# Editing a nanobody against a B3-like DNA-binding domain

The surface this nanobody covers is a patch of hydrophobic side chains and exposed backbone, bordered by charged and polar groups. It belongs to a Vagococcus acidifermentans protein containing a type II restriction endonuclease NgoFVII C-terminal B3-like DNA-binding domain.

Target sequence: MCSFGVDIVNNPFDLLKKVNLEKGHGFKIQDADSYEHVVLPLYSSRTKKVEIRSGLNQWNASGRSRNMDEVYIPIPSWIHQKFKGFFKYSLLEEKSAKNSPPFEVELPNKNLMTCKVAQDNGKGLMSNPNKELGKWILRDVLNLKSGTIVTKDLLDEIGIDSVILTKINNDKYKLDFAKSGTYEKFYKDYR

Starting nanobody: QVQLQESGGGLVQPGGSLRLSCAASGSITSDDLVGWYRQAPGKQREPVAISLGGGYIWYAEPVKGRFTISRDNAQNKVYLQMNSLKPEDTAVYYCWLLRPDTQRASWGQGTQVTVSS

Predicted starting complex, target first:
């Protein structure tokens, strides 16, 4: 097994898939790629709102002192049920569930962030430490001052209300923003 | 509050290029989010390119690699360089600016881009 800075494919089918994606061949490997990604909402899928004390506003939750940059990206439970093994996390085996093992997430700016599946029943994608994701989303991407509530209206005004999380391997994922409505279409397509 | 005015639209052949400009009546600060939307006939207005904070620029999939957003805060201008234009890029293009601290957006009146032989 050769392992070095150049991507060496050990399986001919993996090479063909990689080459087709890189060269933009006439047929698309969209069906194969679709089972290797999930779409997550930046809002509560249950209420269709960014809740003022959870998710992107987790820093505003009561109960304990929190870093003002603490957030999570919601993971609707049906995703854990339909895409078993996408995360190293299982609802059925983890009633007193610990967080998932940490994994790396490549952000759109190519920086790496360590993340985990966390919160009750694995309902959140969080950074490790827990302030890094919020520092990036709230301060760097959205330019919001500390203490500003994110609303669904803001996301809709920007036109971006979802993220696409693509699994590269068991320890690495890529994250990118997606336009408003992308999660709802994903839910409708795969529920 | 901020008034936005687009210019640079027009008729262009497929494969051609256009550069859209947007002039703002007030200051564009480094904290402001700026972007371009488009609306084709019979379709909903959609985001095309958004200059977010931290130097992050989001592009819609159909325009990645062909369109480039840029901004000149000193001149209160936002630009969209559009290369390798396709007929499906035909739309009215709108400049957009959002003040993050107030979460209020301003929109331009739009400029028509038509890509046809």
């Amino acid at each position: 097994m050769c392992s070095f800075g150049v991507d060496i494919v050990n399986n001919p089918f993996d090479l063909l898939k990689k080459v087709n994606l890189e060269k933009g061949h006439g047929f698309k490997i969209q069906d194969a790629d679709s089972y290797e990604h999930v779409v997550l909402p930046l809002y509560s899928s249950r209420t269709k709102k960014v809740e003022i004390r959870s998710g992107l506003n987790q820093w505003n939750a009561s109960g304990r002192s929190r870093n003002m940059d603490e957030v999570y990206i919601p993971i609707p439970s049906w995703i854990h049920q339909k895409f078993k093994g996408f995360f190293k996390y299982s609802l059925l085996e983890e009633k007193s569930a610990k967080n998932s093992p940490p994994f790396e997430v490549e952000l759109p700016n190519k920086n790496l962030m360590t993340c985990k599946v966390a919160q009750d029943n694995g309902k959140g994608l969080m950074s490790n430490p827990n302030k890094e994701l919020g520092k990036w989303i709230l301060r760097d991407v959205l330019n919001l001052k500390s203490g500003t509530i994110v609303t669904k209206d803001l996301l809709d005004e920007i036109g971006i209300d979802s993220v696409i999380l693509t699994k590269i391997n068991n320890d690495k994922y890529k994250l990118d923003f997606a336009k408003s409505g992308t999660y709802e279409k994903f839910y409708k397509d795969y529920r | 509050q901020v008034q936005l005015q687009e210019s640079g639209g027009g008729l262009v052949q497929p494969g051609g290029s256009l550069r859209l400009s947007c002039a703002a009546s007030g200051s564009i600060t480094s904290d402001d989010l700026v972007g371009w939307y488009r609306q084709a006939p019979g379709k909903q207005r959609e985001p095309v390119a958004i200059s977010l904070g931290g130097g992050y620029i989001w592009y819609a999939e159909p325009v990645k690699g062909r369109f480039t957003i840029s901004r000149d805060n000193a001149q209160n201008k936002v630009y969209l360089q559009m290369n390798s234009l396709k007929p499906e890029d035909t739309a009215v293009y709108y400049c957009w600016l959002l003040r993050p601290d107030t979460q209020r957006a301003s929109w331009g009146q739009g400029t028509q881009v038509t890509v046809s032989s």

The site spans the target's Asp140 to Lys145, Thr148, Ile149, Leu154, Glu157 to Ile160, Phe177 to Lys179, and Pro108. Residues are numbered sequentially along each chain, not by an antibody scheme, and every edit is on the binder. However plausible they look, the structures and binding effects here are computed, not measured.

## Round 1: Ile50Val/Leu98Tyr/Gln103Leu

In CDR2, Ile50 rests against the target's Ile158 and Ile160. In CDR3, Leu98 and Gln103 touch target Leu154, and Gln103 hydrogen-bonds to the backbone of target Ile149. Against the target, Ile50Val/Leu98Tyr/Gln103Leu makes for a far worse predicted binder.

No reliable bound arrangement emerges, and the blame cannot be divided among the edits.

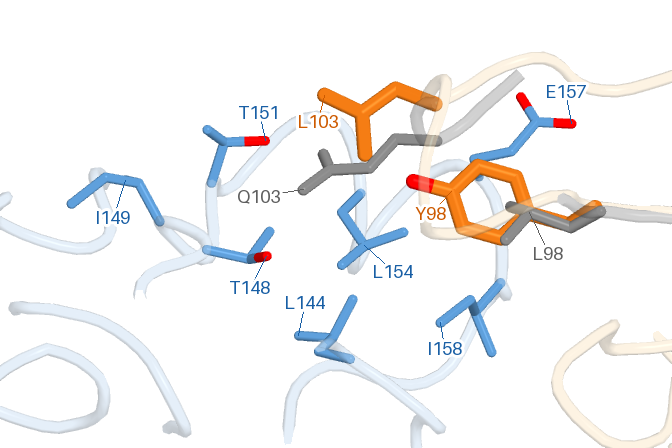
Gln103Leu and Leu98Tyr are overlaid on the earlier pose near target Ile149 and Leu154, with old side chains gray, new ones orange and target residues blue. Dashes in these pictures mark polar contacts in a single prediction; the text goes by what most predictions agree on, which may be fewer bonds.

## Round 2: Asp31Ile

Asp31, in CDR1, hydrogen-bonds through its backbone to target Asn143. The modelled grip of the Asp31Ile variant tightens, and it becomes the running best.

Isoleucine keeps the backbone bond and also leans against that asparagine, which probably explains the gain.

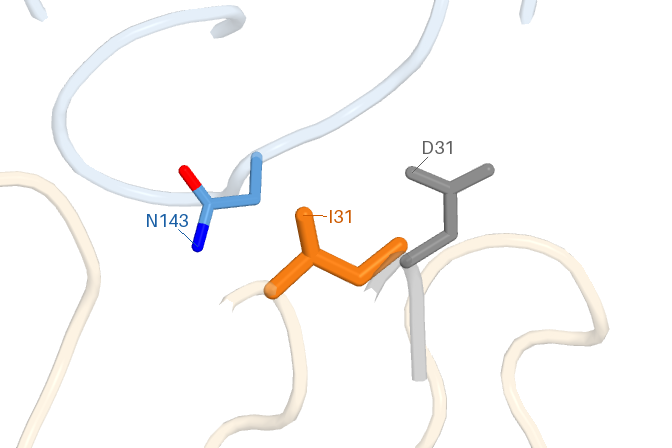
Asp31Ile is shown beside target Asn143.

## Round 3: Gly54Asp/Ile57His/Trp58Phe

In CDR2, Gly54 bonds backbone to backbone with target Asp140, while Ile57 has no lasting target contact. Trp58 lies against target Ile160, Phe177 and Lys179 and hydrogen-bonds to the Phe177 backbone. Here Gly54Asp/Ile57His/Trp58Phe sharply lowers predicted binding.

The variant cannot be placed with confidence. Phenylalanine lacks tryptophan's hydrogen-bond donor, and the new aspartate may repel target Asp140, but neither effect is isolated.

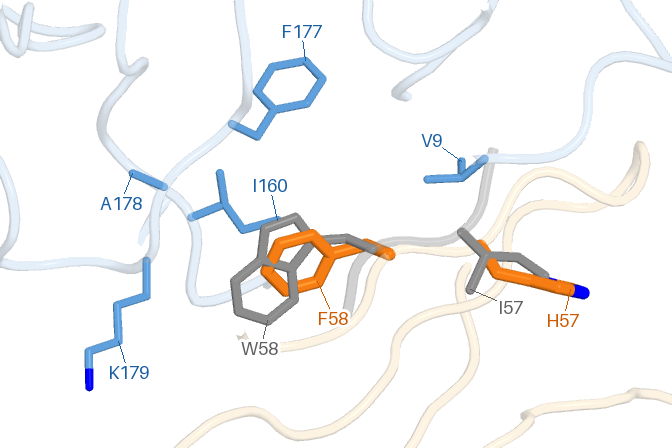
Trp58Phe and Ile57His are overlaid on the earlier pose near target Ile160, Phe177 and Lys179.

## Round 4: Gly53Arg

The backbone of CDR2's Gly53 hydrogen-bonds to that of target Val141. Gly53Arg makes for a much worse binder in the prediction.

There is no convincing pose to inspect. Where backbones approach this closely, a long, charged side chain may have nowhere to go.

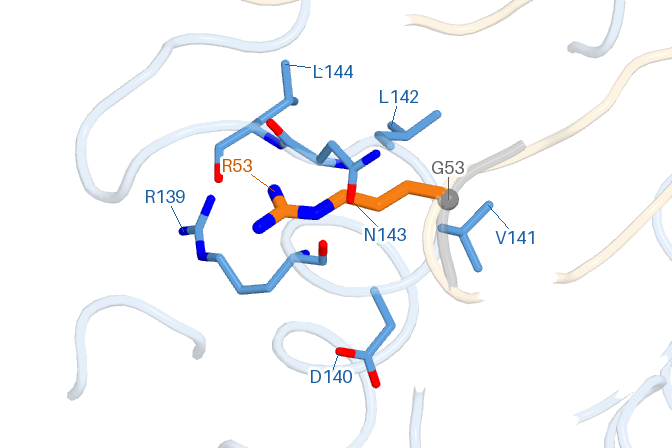
Gly53Arg is overlaid on the earlier pose near target Arg139 to Leu144.

## Round 5: Gly53Ile

The same glycine, paired with target Val141, now becomes a branched, uncharged residue. The computed grip of the Gly53Ile variant loosens greatly.

Again no dependable pose appears. Since arginine and isoleucine both fail, the likely cause is bulk or the loss of glycine's backbone freedom, more than charge.

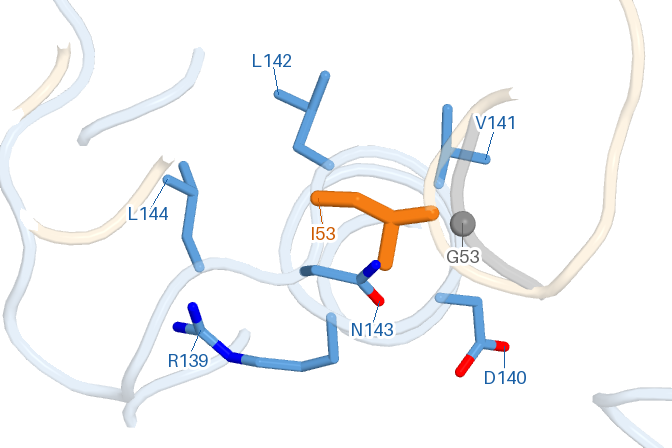
Gly53Ile is overlaid on the earlier pose near target Asp140, Val141 and Leu142.

## Round 6: Gly55Val/Tyr56Asp/Trp58Tyr

In CDR2, Gly55 makes no consistent target contact, Tyr56 touches target Pro108 and Val141, and Trp58 covers target Ile160, Phe177 and Lys179. Here Gly55Val/Tyr56Asp/Trp58Tyr lowers expected binding by a wide margin.

The binder's placement becomes uncertain. Putting a charge where a ring met hydrophobic residues could be costly, though either other edit may contribute.

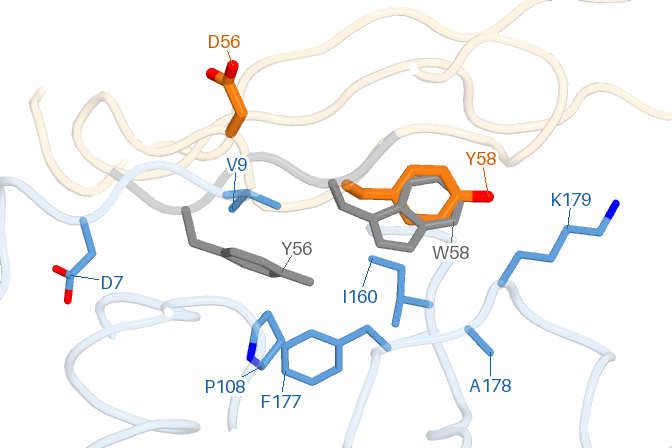
Tyr56Asp and Trp58Tyr are overlaid on the earlier pose near target Pro108, Ile160 and Phe177.

## Round 7: Gly54Asp/Gly55Leu/Tyr56His

These edits replace the glycine bonded to target Asp140, its unengaged neighbor, and the tyrosine on target Pro108 and Val141. Against the target, Gly54Asp/Gly55Leu/Tyr56His makes for a far poorer predicted binder.

No trustworthy complex results. Losing both glycines may distort the CDR2 turn, and histidine offers less hydrophobic surface, but these explanations remain entangled.

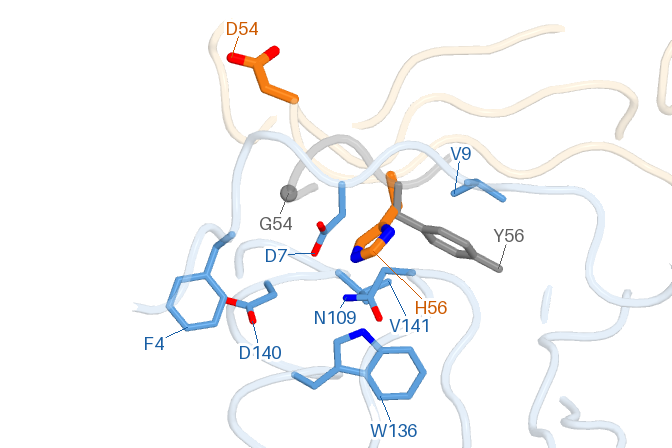
Tyr56His and Gly54Asp are overlaid on the earlier pose near target Asn109, Asp140 and Val141.

## Round 8: Leu52Phe/Leu98Phe/Ala105Ser

CDR2's Leu52 touches target Val141. In CDR3, Leu98 meets target Leu154 and Ala105 grazes target Glu157. The predicted grip of the Leu52Phe/Leu98Phe/Ala105Ser variant tightens greatly, and all three edits join Asp31Ile in the running best.

Phe52 reaches across target Val141, Leu142 and Ile158, while the binder's Leu33 switches from target Ile158 to Leu142. Phe98 stays on target Leu154, and Ser105 hydrogen-bonds to target Glu157. Fuller coverage of the hydrophobic patch is a plausible reason, although this round cannot credit any single edit.

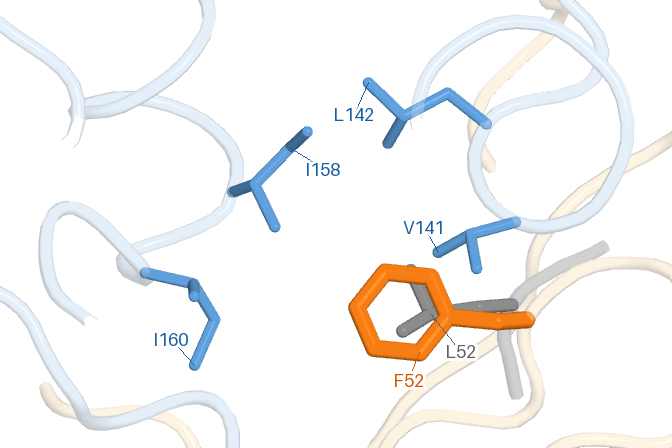
Leu52Phe is shown with target Val141, Leu142, Ile158 and Ile160.

## Round 9: Pro100Asp

Pro100, in CDR3, sits against target Asn143. Here Pro100Asp lowers computed binding.

Aspartate gains a hydrogen bond to that asparagine and a salt bridge to target Lys145. However, Phe98 leaves target Leu154, and Ile31 loses its packing against target Asn143. The polar gains apparently fail to repay the lost packing, and proline's rigidity may also matter.

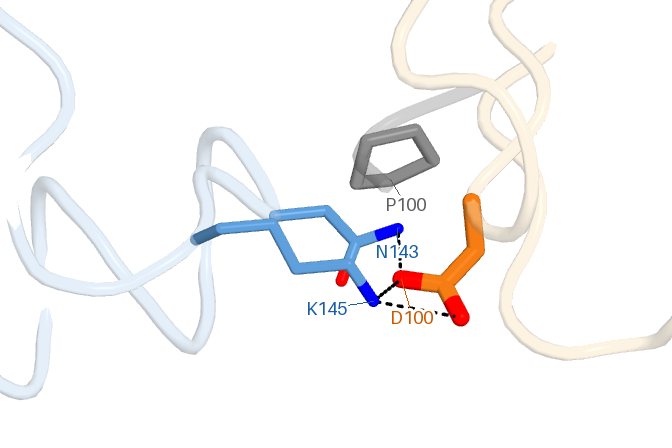
Pro100Asp is shown near target Asn143 and Lys145, with the old binder overlaid on the new pose.

## Round 10: Tyr56Asn

In the running best, Tyr56 nestles against target Pro108, Val141 and Phe177. Tyr56Asn makes for a much worse modelled binder.

Asparagine only brushes target Asn109 and Asp140. The binder shifts, and its framework residues Tyr37 and Pro47 lose packing, suggesting that the ring helps position the whole nanobody.

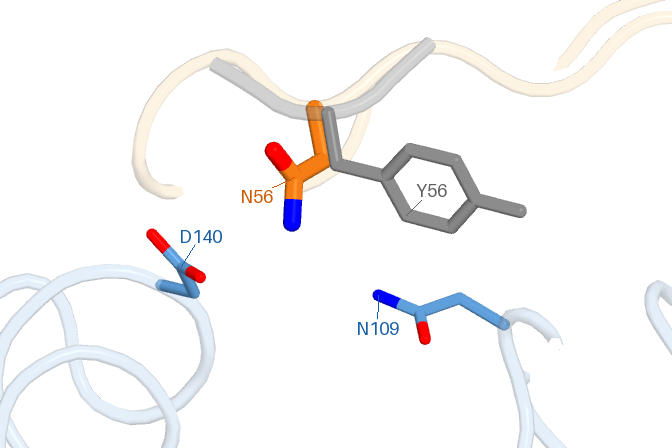
Tyr56Asn is shown near target Asn109 and Asp140, with the old binder overlaid on the new pose.

## Round 11: Ser105Ala

Ser105 touches target Glu157 and hydrogen-bonds to it through both backbone and side chain. The expected grip of the Ser105Ala variant neither tightens nor loosens appreciably, so the running best keeps serine.

Alanine still touches the glutamate, and the binder's Trp96 picks up a hydrogen bond to it. Round 8's gain therefore probably comes from one or both phenylalanines.

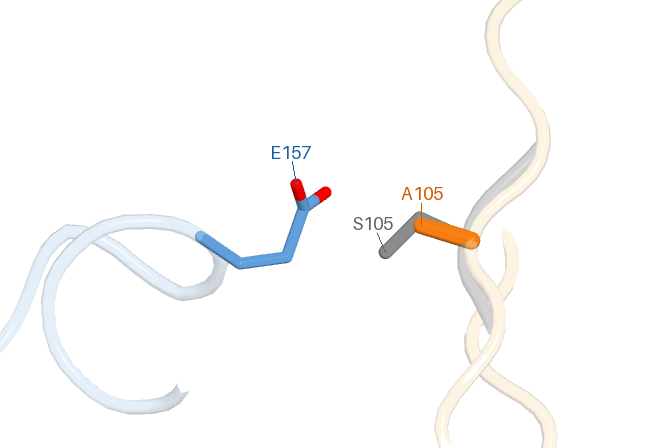
Ser105Ala is shown beside target Glu157.

## Round 12: Trp96Leu

Trp96, in CDR3, lies against target Ile158. Here Trp96Leu keeps predicted binding roughly steady, and the edit is not carried forward.

Leucine merely skims target Glu157, and Phe52 also loses touch with target Ile158. The binder's Leu33 moves onto that isoleucine, which may compensate.

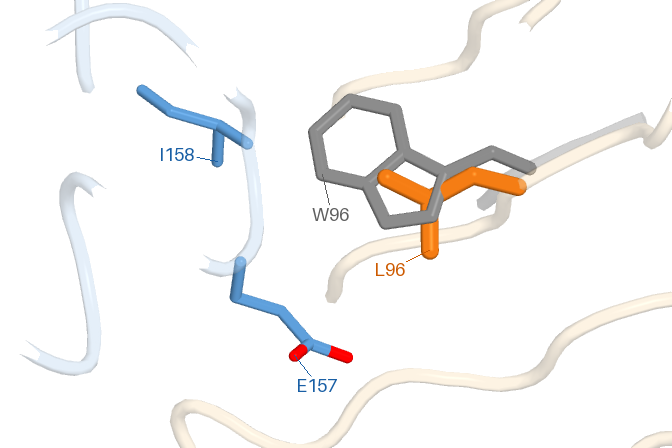
Trp96Leu is shown with target Glu157 and Ile158.

## Round 13: Trp58Ile

Trp58 spans target Ile160 and Phe177 and hydrogen-bonds to the latter's backbone. Against the target, Trp58Ile makes for a far weaker predicted binder.

Isoleucine retains only the packing against target Phe177, and the binder changes position. Tryptophan's breadth, its ring NH, or both seem necessary here.

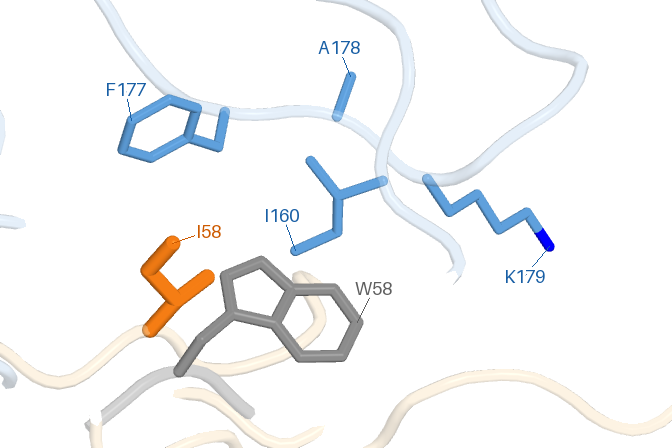
Trp58Ile is shown with target Ile160, Phe177 and Lys179.

## Round 14: Leu33Phe

Leu33, in CDR1, touches target Leu142. The modelled grip of the Leu33Phe variant loosens.

The ring keeps that contact and adds target Ile158. Yet Phe52 loses target Leu142, Tyr37 its packing on target Ile158, and Ile31 its backbone bond to target Asn143. The larger side chain seems to displace its neighbors.

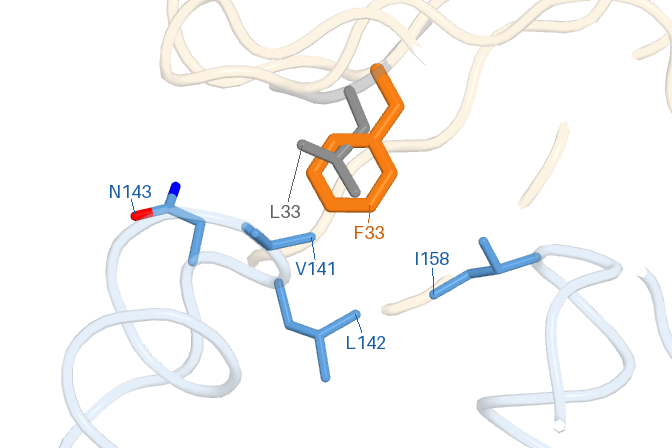
Leu33Phe is shown with target Val141, Leu142, Asn143 and Ile158.

## Round 15: Leu33Asn

The same leucine, resting on target Leu142, becomes a polar residue of similar size. Here Leu33Asn lowers computed binding steeply.

Asparagine makes only glancing contact with target Val141 and Asn143. The binder shifts, and Ile31, Tyr37 and Phe52 each lose packing. Together with round 14, this suggests that the position needs both hydrophobicity and moderate size.

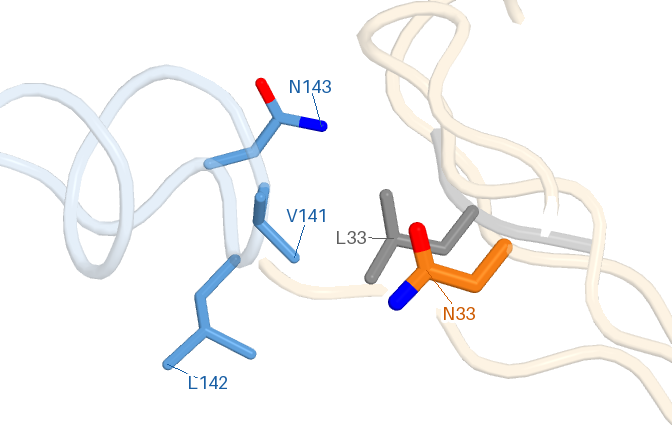
Leu33Asn is shown with target Val141, Leu142 and Asn143.

## What this target wants

The best design overall is Asp31Ile/Leu52Phe/Leu98Phe/Ala105Ser, predicted to bind far better than the start, with a confidently modelled interface.

Final sequence: QVQLQESGGGLVQPGGSLRLSCAASGSITSIDLVGWYRQAPGKQREPVAISFGGGYIWYAEPVKGRFTISRDNAQNKVYLQMNSLKPEDTAVYYCWLFRPDTQRSSWGQGTQVTVSS

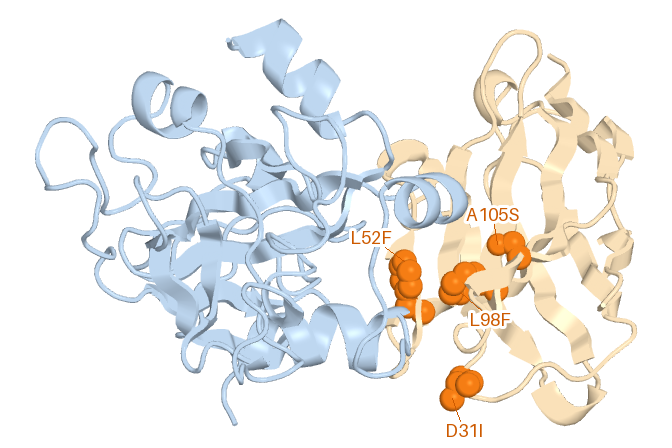
The final complex shows the target in pale blue and the binder in pale orange, with side chains changed from the start as orange spheres.

The predictions favor an aromatic CDR2: Phe52 across target Val141, Leu142 and Ile158, Tyr56 against target Pro108, Val141 and Phe177, and Trp58 over target Ile160 and Phe177. They favor glycine at binder position 53, where the backbones pair, and possibly at 54, which is only edited alongside other positions.

Around that core, they favor the binder's hydrophobic Ile31, medium-sized Leu33 and rigid Pro100. Phe98 covers target Leu154, though its contribution is never separated from Phe52's. Binder positions 96 and 105 are more forgiving, accepting leucine and alanine respectively.

The predictions argue against bulk at binder position 53, smaller replacements for the rings at 56 and 58, a larger or polar residue at 33, and trading established packing for a salt bridge.